Interviewer: The target is orotate phosphoribosyltransferase from unclassified Candidatus Omnitrophota.

Target sequence: MDEKELKDALLKLILEKALRRGDFTLASGKKASFYLDGKQITLDPQGLFLTGKVILAMLHGVKVDAVGGPTLGADPIAAAVSLLSSQSGKPLRAFIVRKEAKKHGTQKMVEGPAIQPGDHVVMLEDVITTGGSVLKAIQDVEALGAKVVKTICLVDRNEGAAKTLDAYGYSPIFNLEDLGVS

Starting binder sequence: GKKDDDDDDDDDAKELIKEIKRLVSTLEELEEALEALQKILEEAGDEDGDDDEDREDIEFMIEELEKELEDNIDLLEVLREKMAKILKKRKR

Backbone model:
């Protein structure tokens, strides 16, 4: 009920603010007729609120201790979900997965309140192409003993992520077909 | 026969090599596109300042290509680690 209405509002906002049409010629000679700037949603006050609410609705009935993902695309989403969860009676911690450790060890790759062995976590991202960066972040988080139970992105670009992430409960909010551009 | 296990490992390695080759080809295309856009931006310069919107669009496309490039590099790294594990098992 609320999830569908939230998704409809979020989709409208994505089409209005994040989807950009143009004539872009790639080095291969191919032309791209659109691109997505997910940060126009995830750094927009209404866009971020809707994204967080949709994700919380998708997590209803799922045992989750923390949410996070690879920096930077996941950061605002994880913060919003964590913030909104504090009002729902089942608070979720947030984490950030770094691209590079400054010293050593995977423990230096994950920022935020400590991830404990046995934690159930959700991976987040704004726009996913192949899923490689999310998969690498999953490896860092699972090295701490956590279990990734879902992986959620705002938009899946249909470039292989469903196969890459199928073992991790991959559940994109939208794909390109939903946006009307595939 | 107990030698049939070698055939399964060979098939897995062949499929992984095929995926790695596709990723390398994709990376080459992305690098060429990025270089072309950077050259366009460099050659445009600040002629009269009437191209600010075009410059911003090109800069955004460069940022998006850099993000896509990073995503493909990360996947390639994961697949290369998987390949290394397969090769390590064969040495034992």
């Amino acid at each position: 009920m609320d999830e569908k209405e939230l998704k409809d509002a979020l989709l409208k906002l994505i089409l209005e603010k994040a989807l950009r049409r143009g004539d872009f010629t790639l080095a291969s000679g191919k032309k791209a007729s659109f691109y997505l700037d997910g940060k126009q949603i995830t750094l927009d006050p209404q866009g971020l609120f809707l994204t967080g609410k949709v994700i919380l609705a998708m997590l209803h009935g799922v045992k989750v201790d923390a949410v996070g993902g690879p920096t930077l695309g996941a950061d605002p989403i994880a913060a919003a979900v964590s913030l909104l969860s504090s009002q729902s009676g089942k608070p979720l911690r947030a984490f950030i997965v770094r691209k590079e450790a400054k010293k050593h060890g995977t423990q230096k790759m994950v920022e935020g309140p400590a991830i404990q062995p046995g934690d159930h976590v959700v991976m987040l991202e704004d726009v996913i192409t192949t899923g490689g960066s999310v998969l690498k972040a999953i490896q860092d988080v699972e090295a701490l003993g956590a279990k990734v139970v879902k992986t959620i992105c705002l938009v899946d670009r249909n470039e292989g992520a469903a196969k890459t992430l199928d073992a991790y409960g991959y559940s994109p909010i939208f794909n390109l077909e939903d946006l009307g551009v595939s | 026969g107990k030698k049939d296990d070698d055939d399964d490992d060979d098939d897995d390695a062949k499929e992984l090599i095929k995926e790695i080759k596709r990723l390398v080809s994709t990376l080459e295309e992305l690098e060429e596109a990025l270089e072309a856009l950077q050259k366009i931006l460099e050659e445009a310069g600040d002629e009269d300042g009437d191209d600010d919107e075009d410059r911003e669009d090109i800069e955004f496309m460069i940022e998006e290509l850099e993000k896509e490039l990073e995503d493909n590099i990360d996947l390639l790294e994961v697949l290369r680690e998987k390949m290394a594990k397969i090769l390590k098992k064969r040495k034992r």

Designer: All structures and binding effects here are computed predictions, not laboratory measurements.

Interviewer: Say what E19R/E64P/D74E does to the interaction with the target.

Designer: Nothing notable; the predicted interaction holds. R19 turns a salt bridge with target K163 into a like-charge pairing, though binder E15 picks up that bridge. P64 rests against target Y35 and L36. E74 keeps the salt bridge to target K136 but loses the hydrogen bond to S133. Gains and losses may cancel, and the starting design remains the template.

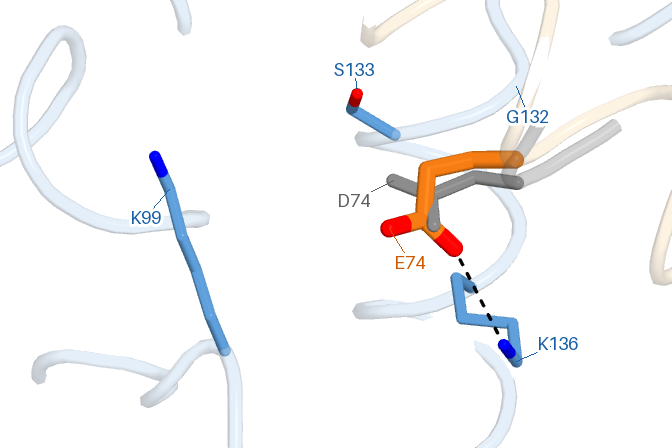
D74E near target G132, S133 and K136, with the old side chain gray, the new one orange and target residues blue. These views use one predicted model apiece and draw its polar contacts as dashes; some don't hold up in repeat predictions, and the text doesn't count them.

Interviewer: Could E19Q/E64I weaken the interaction?

Designer: Unlikely; it is predicted to stay similar. Neutral Q19 gives up the bridge to target K163, while I64 lies against target Y35. That bridge seems dispensable. The template stays.

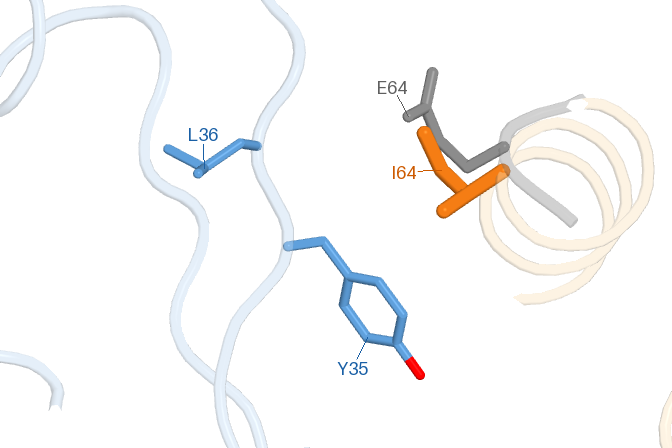
E64I beside target Y35 and L36.

Interviewer: How's binding affected by E32D/A33L/E70P?

Designer: Negatively, in the prediction, and the binder can't be placed reliably. Positions 32 and 33 only graze the target around A27, but E70 forms a salt bridge with target K99. Proline removes that charge and can disrupt the second helix, making it a plausible but unproven cause. The mutant is dropped.

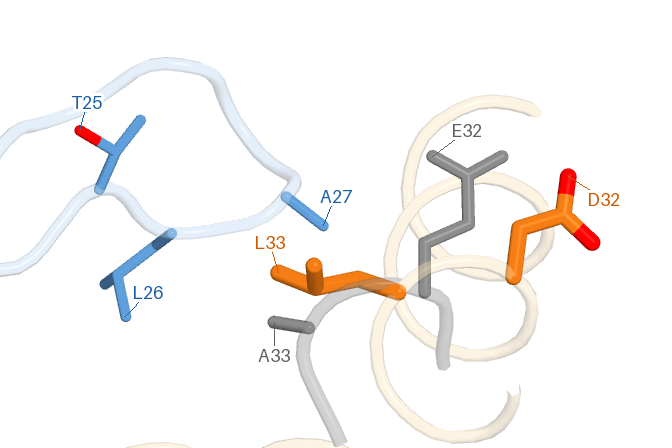
E32D and A33L near target T25, L26 and A27.

Interviewer: What does A33E/D74Q/L75I do to the strength of the complex?

Designer: Weakens it greatly, by prediction, leaving no trustworthy arrangement. In the template, D74 pairs with target K136 and L75 lies against target G132. Glutamine lacks the charge, and isoleucine branches close to the backbone, which might spoil that fit. Their effects can't be separated from A33E's, and none is kept.

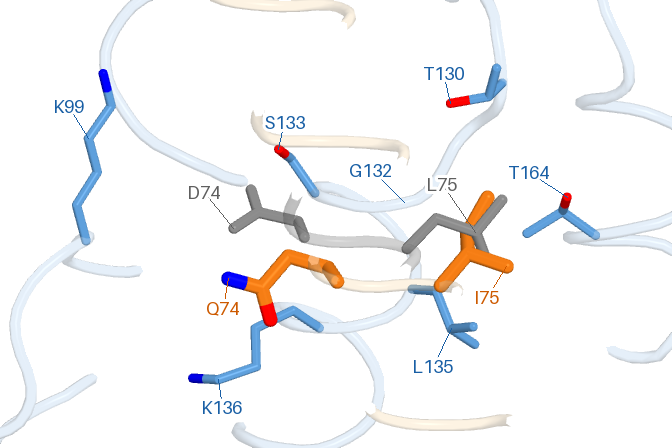
D74Q and L75I near target G132, S133, L135 and K136.

Interviewer: Which direction does the affinity move with K67W/D74Y/E81Y?

Designer: Sharply downward, as modelled, with the binder's placement uncertain. Aromatic rings replace K67 near target K39, E81 near target Q139, and the D74 that bridges to target K136. Lost charge or added bulk could be responsible. The template is unchanged.

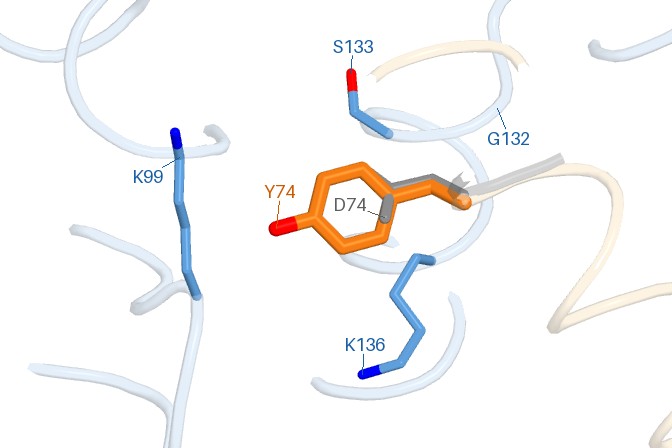
D74Y near target G132, S133 and K136.

Interviewer: Does F60D/E68R/D71N help or hurt?

Designer: It is predicted to hurt badly, and no dependable complex emerges. Template F60 touches target Y35 and D37, and E68 touches T129. D71 hydrogen-bonds to the backbone of target T130 through S133. Such loops often cradle a negative group, so neutral asparagine may be a poor substitute, though it isn't tested alone. The mutant is discarded.

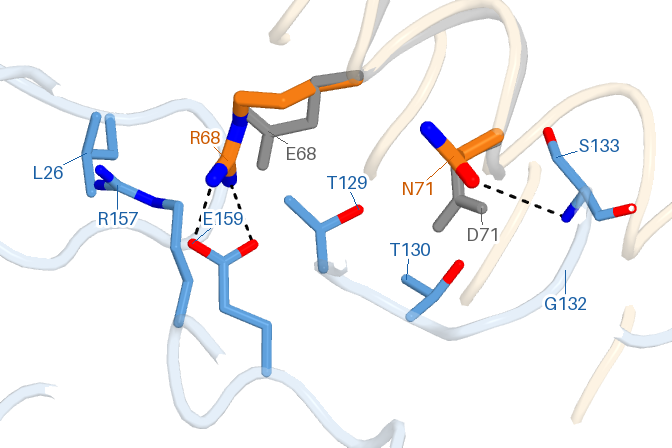
D71N and E68R near target T129, T130, S133 and R157.

Interviewer: Say what E19P/F60M/D71I does to the interaction.

Designer: It loosens the predicted interaction severely, with no clear binding position. Isoleucine's side chain can't make any of D71's hydrogen bonds. Proline may also disturb the first helix, and methionine replaces the ring beside target Y35, so the cause is ambiguous. The template stands.

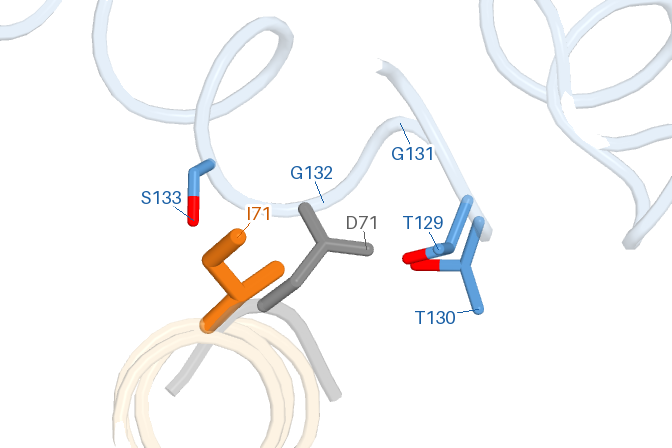
D71I laid onto the earlier design's pose, beside target T129 through S133.

Interviewer: Could F60Y/L75F weaken the interaction?

Designer: Yes, the prediction is that it does. Y60 keeps its contacts with target Y35 and D37 and adds R20, while F75 keeps target G132 and adds T164. Binder E64 also gains a salt bridge to target R157. These contacts don't explain the decline, and the mutant isn't kept.

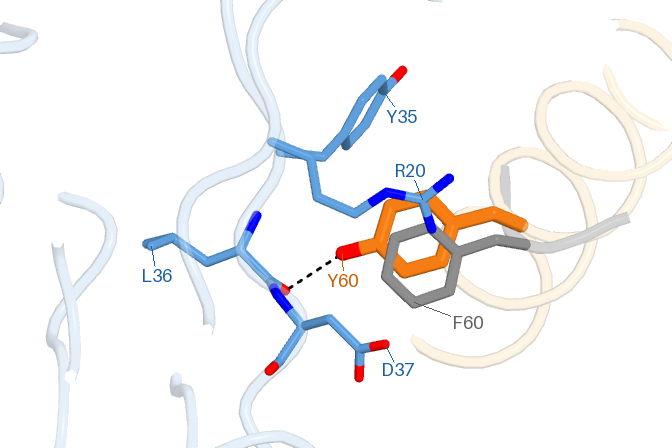
F60Y near target R20, Y35 and D37.

Interviewer: How's binding affected by I40G/I58L?

Designer: Positively, in the prediction. Neither position steadily touches the target before or after, but binder L37 now meets target L26. The effect may be indirect, perhaps through how the helices settle together. This becomes the template.

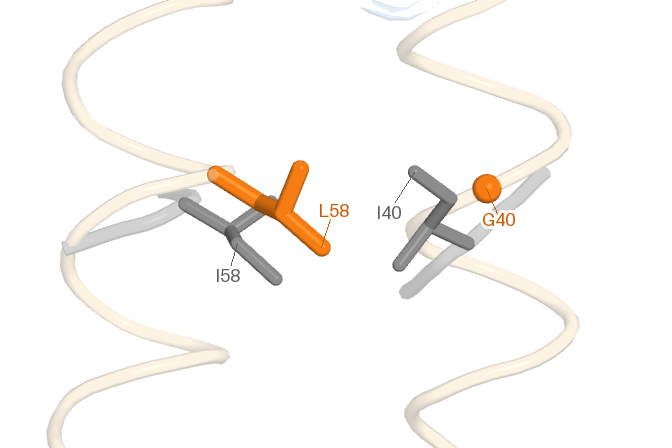
I40G and I58L, with no target residue close enough to be drawn.

Interviewer: What does E15R/A33Y do to the strength of the complex?

Designer: Nothing notable is predicted. Position 15 has no steady target contact either way. Where A33 brushes target S28, tyrosine reaches L26 and K30, but binder A36 loses contact with target A27. It looks like an even trade, and the template stays.

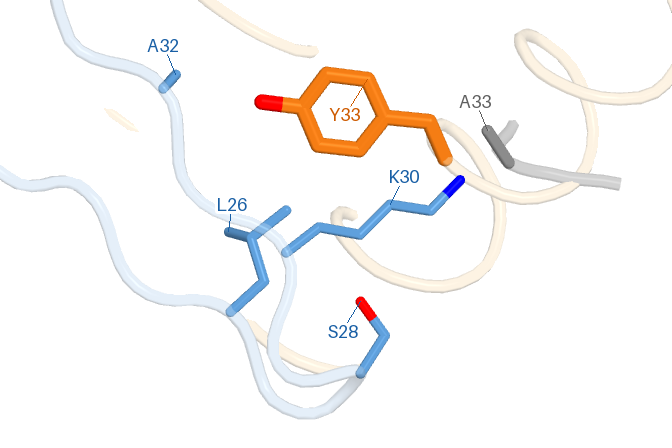
A33Y near target L26, S28 and K30.

Interviewer: Which direction does the affinity move with A33E/E64D?

Designer: Upward, as computed. E33 touches target L26 and hydrogen-bonds to S28. E64 only skims target L36, whereas the shorter D64 sits against Y35 and L36, hydrogen-bonds to the L36 backbone and forms a salt bridge with R157. These gains seem to outweigh the lost bridge from binder E19 to target K163 and other lost contacts with L26. Both mutations enter the template.

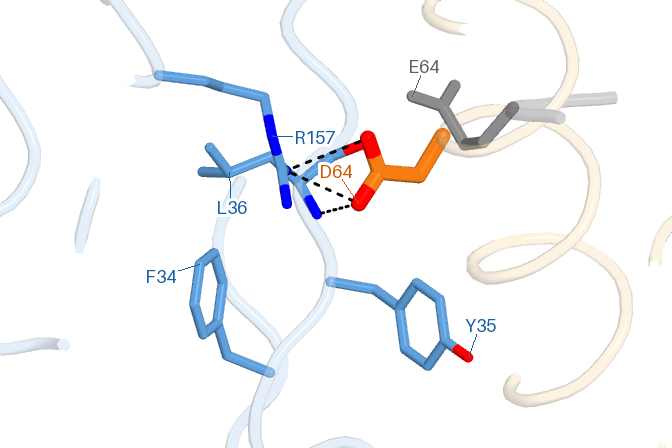
E64D near target Y35, L36 and R157.

Interviewer: Does E63A/D64E/K67E help or hurt?

Designer: Hurts, by prediction. A63 loses a salt bridge to target K39. E64 still pairs with target R157 but loses the backbone bond to L36. In this template K67 bridges to target E125 and D126; E67 pairs with K39 instead, yet puts a negative charge beside D126. Any of these could contribute, and the mutant is dropped.

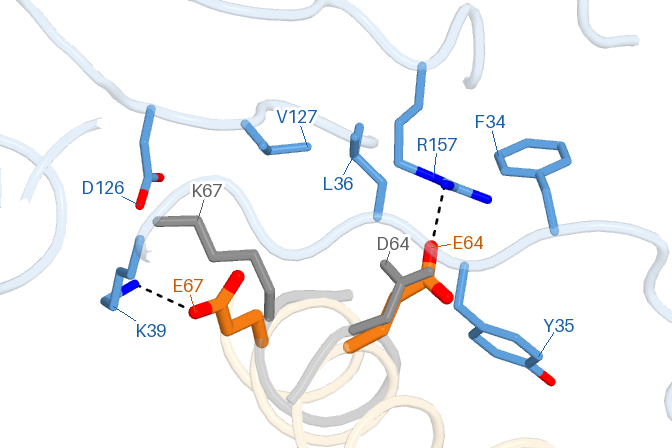
D64E and K67E near target L36, K39, D126 and R157.

Interviewer: Say what E63D/E68T does to the interaction.

Designer: The modelled interaction is about the same. D63 loses the bridge to target K39, suggesting it isn't essential. T68 keeps contact with target T129 and removes a negative charge near E159, which may compensate. The template is unchanged.

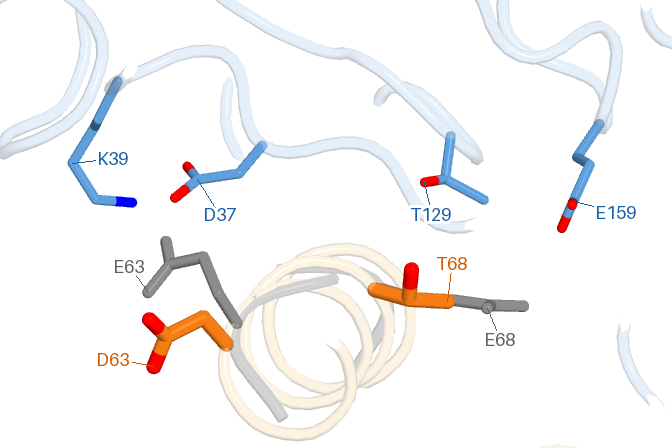
E63D and E68T near target D37, K39, T129 and E159.

Interviewer: Could A36D/F60G/E68M weaken the interaction?

Designer: Unlikely; it is predicted to strengthen it. A36 hardly reaches target A27, but D36 hydrogen-bonds to the backbone of A27 and S28 and to the S28 side chain. Uncharged M68 lies against target T129 and R157, removing the like-charge pairing with E159. G60 surrenders phenylalanine's broad contacts, while binder D57 gains a hydrogen bond to target Y35. No single mutation can take the credit, and all three join the template.

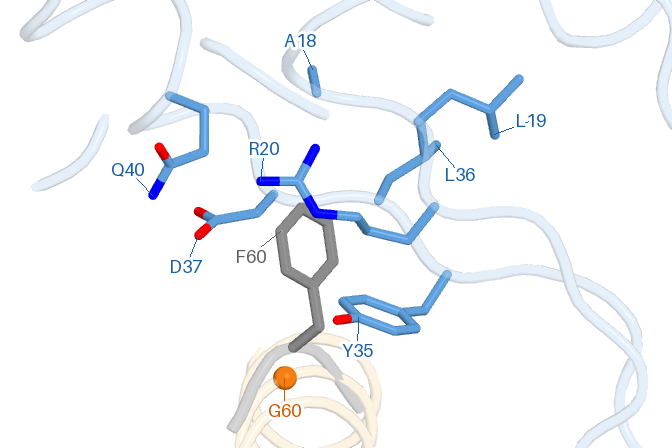
F60G near target A18, R20, Y35, D37 and Q40.

Interviewer: How's binding affected by L37Y/D71S?

Designer: Very negatively, in the prediction, and the binder's position becomes uncertain. Serine is probably too short, and lacks the charge, to replace D71's bonds along target T129 through S133. Tyrosine may also crowd target L26, where L37 rests. The template stays.

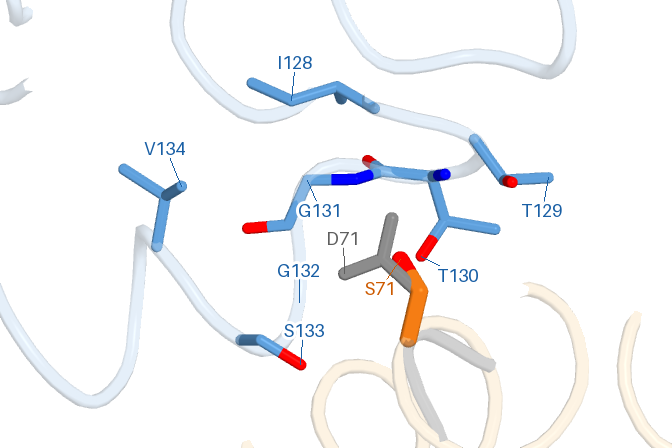
D71S laid onto the earlier design's pose, beside target T129 through S133.

Interviewer: Which design comes out best overall?

Designer: The one carrying A33E/A36D/I40G/I58L/F60G/E64D/E68M. It is predicted to bind far better than the start, with a confidently modelled interface.

Final binder sequence: GKKDDDDDDDDDAKELIKEIKRLVSTLEELEEELEDLQKGLEEAGDEDGDDDEDREDLEGMIEDLEKMLEDNIDLLEVLREKMAKILKKRKR

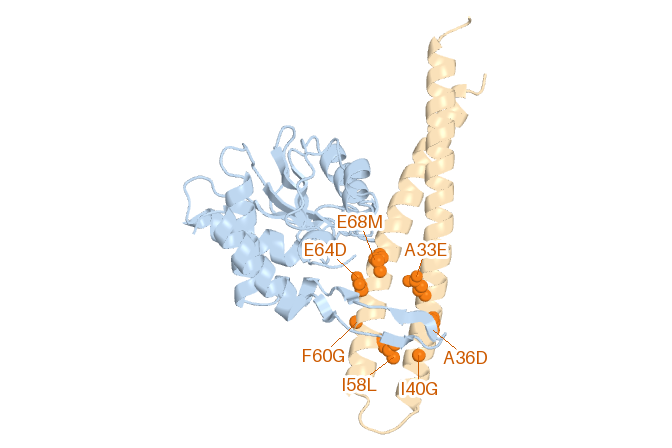
The whole final complex, with the target pale blue, the binder pale orange and side chains that differ from the start as orange spheres.

Interviewer: What does this target want from a binder?

Designer: The predictions favor aspartate at binder position 71, facing the target's T129 to S133 backbone. Every mutant replacing it fares far worse, though always with other mutations present. They also favor short acids at 36, for target A27 and S28, and at 64, for target L36 and R157.

Around these, the favored design matches charges: K67 with target E125 and D126, E70 with K99, and D74 and E77 with K136. Glutamate appears tolerable at 74. Nonpolar binder side chains complete the surface, with L37 on target L26, M61 on F24 and Y35, M68 on T129, L75 on G132 and V78 on L135. Position 60 needs no ring in this setting.

The predictions argue for caution about removing the charge at 71 or 74, putting an acid at 67 or a proline at 70, and adding aromatic bulk just to gain contacts.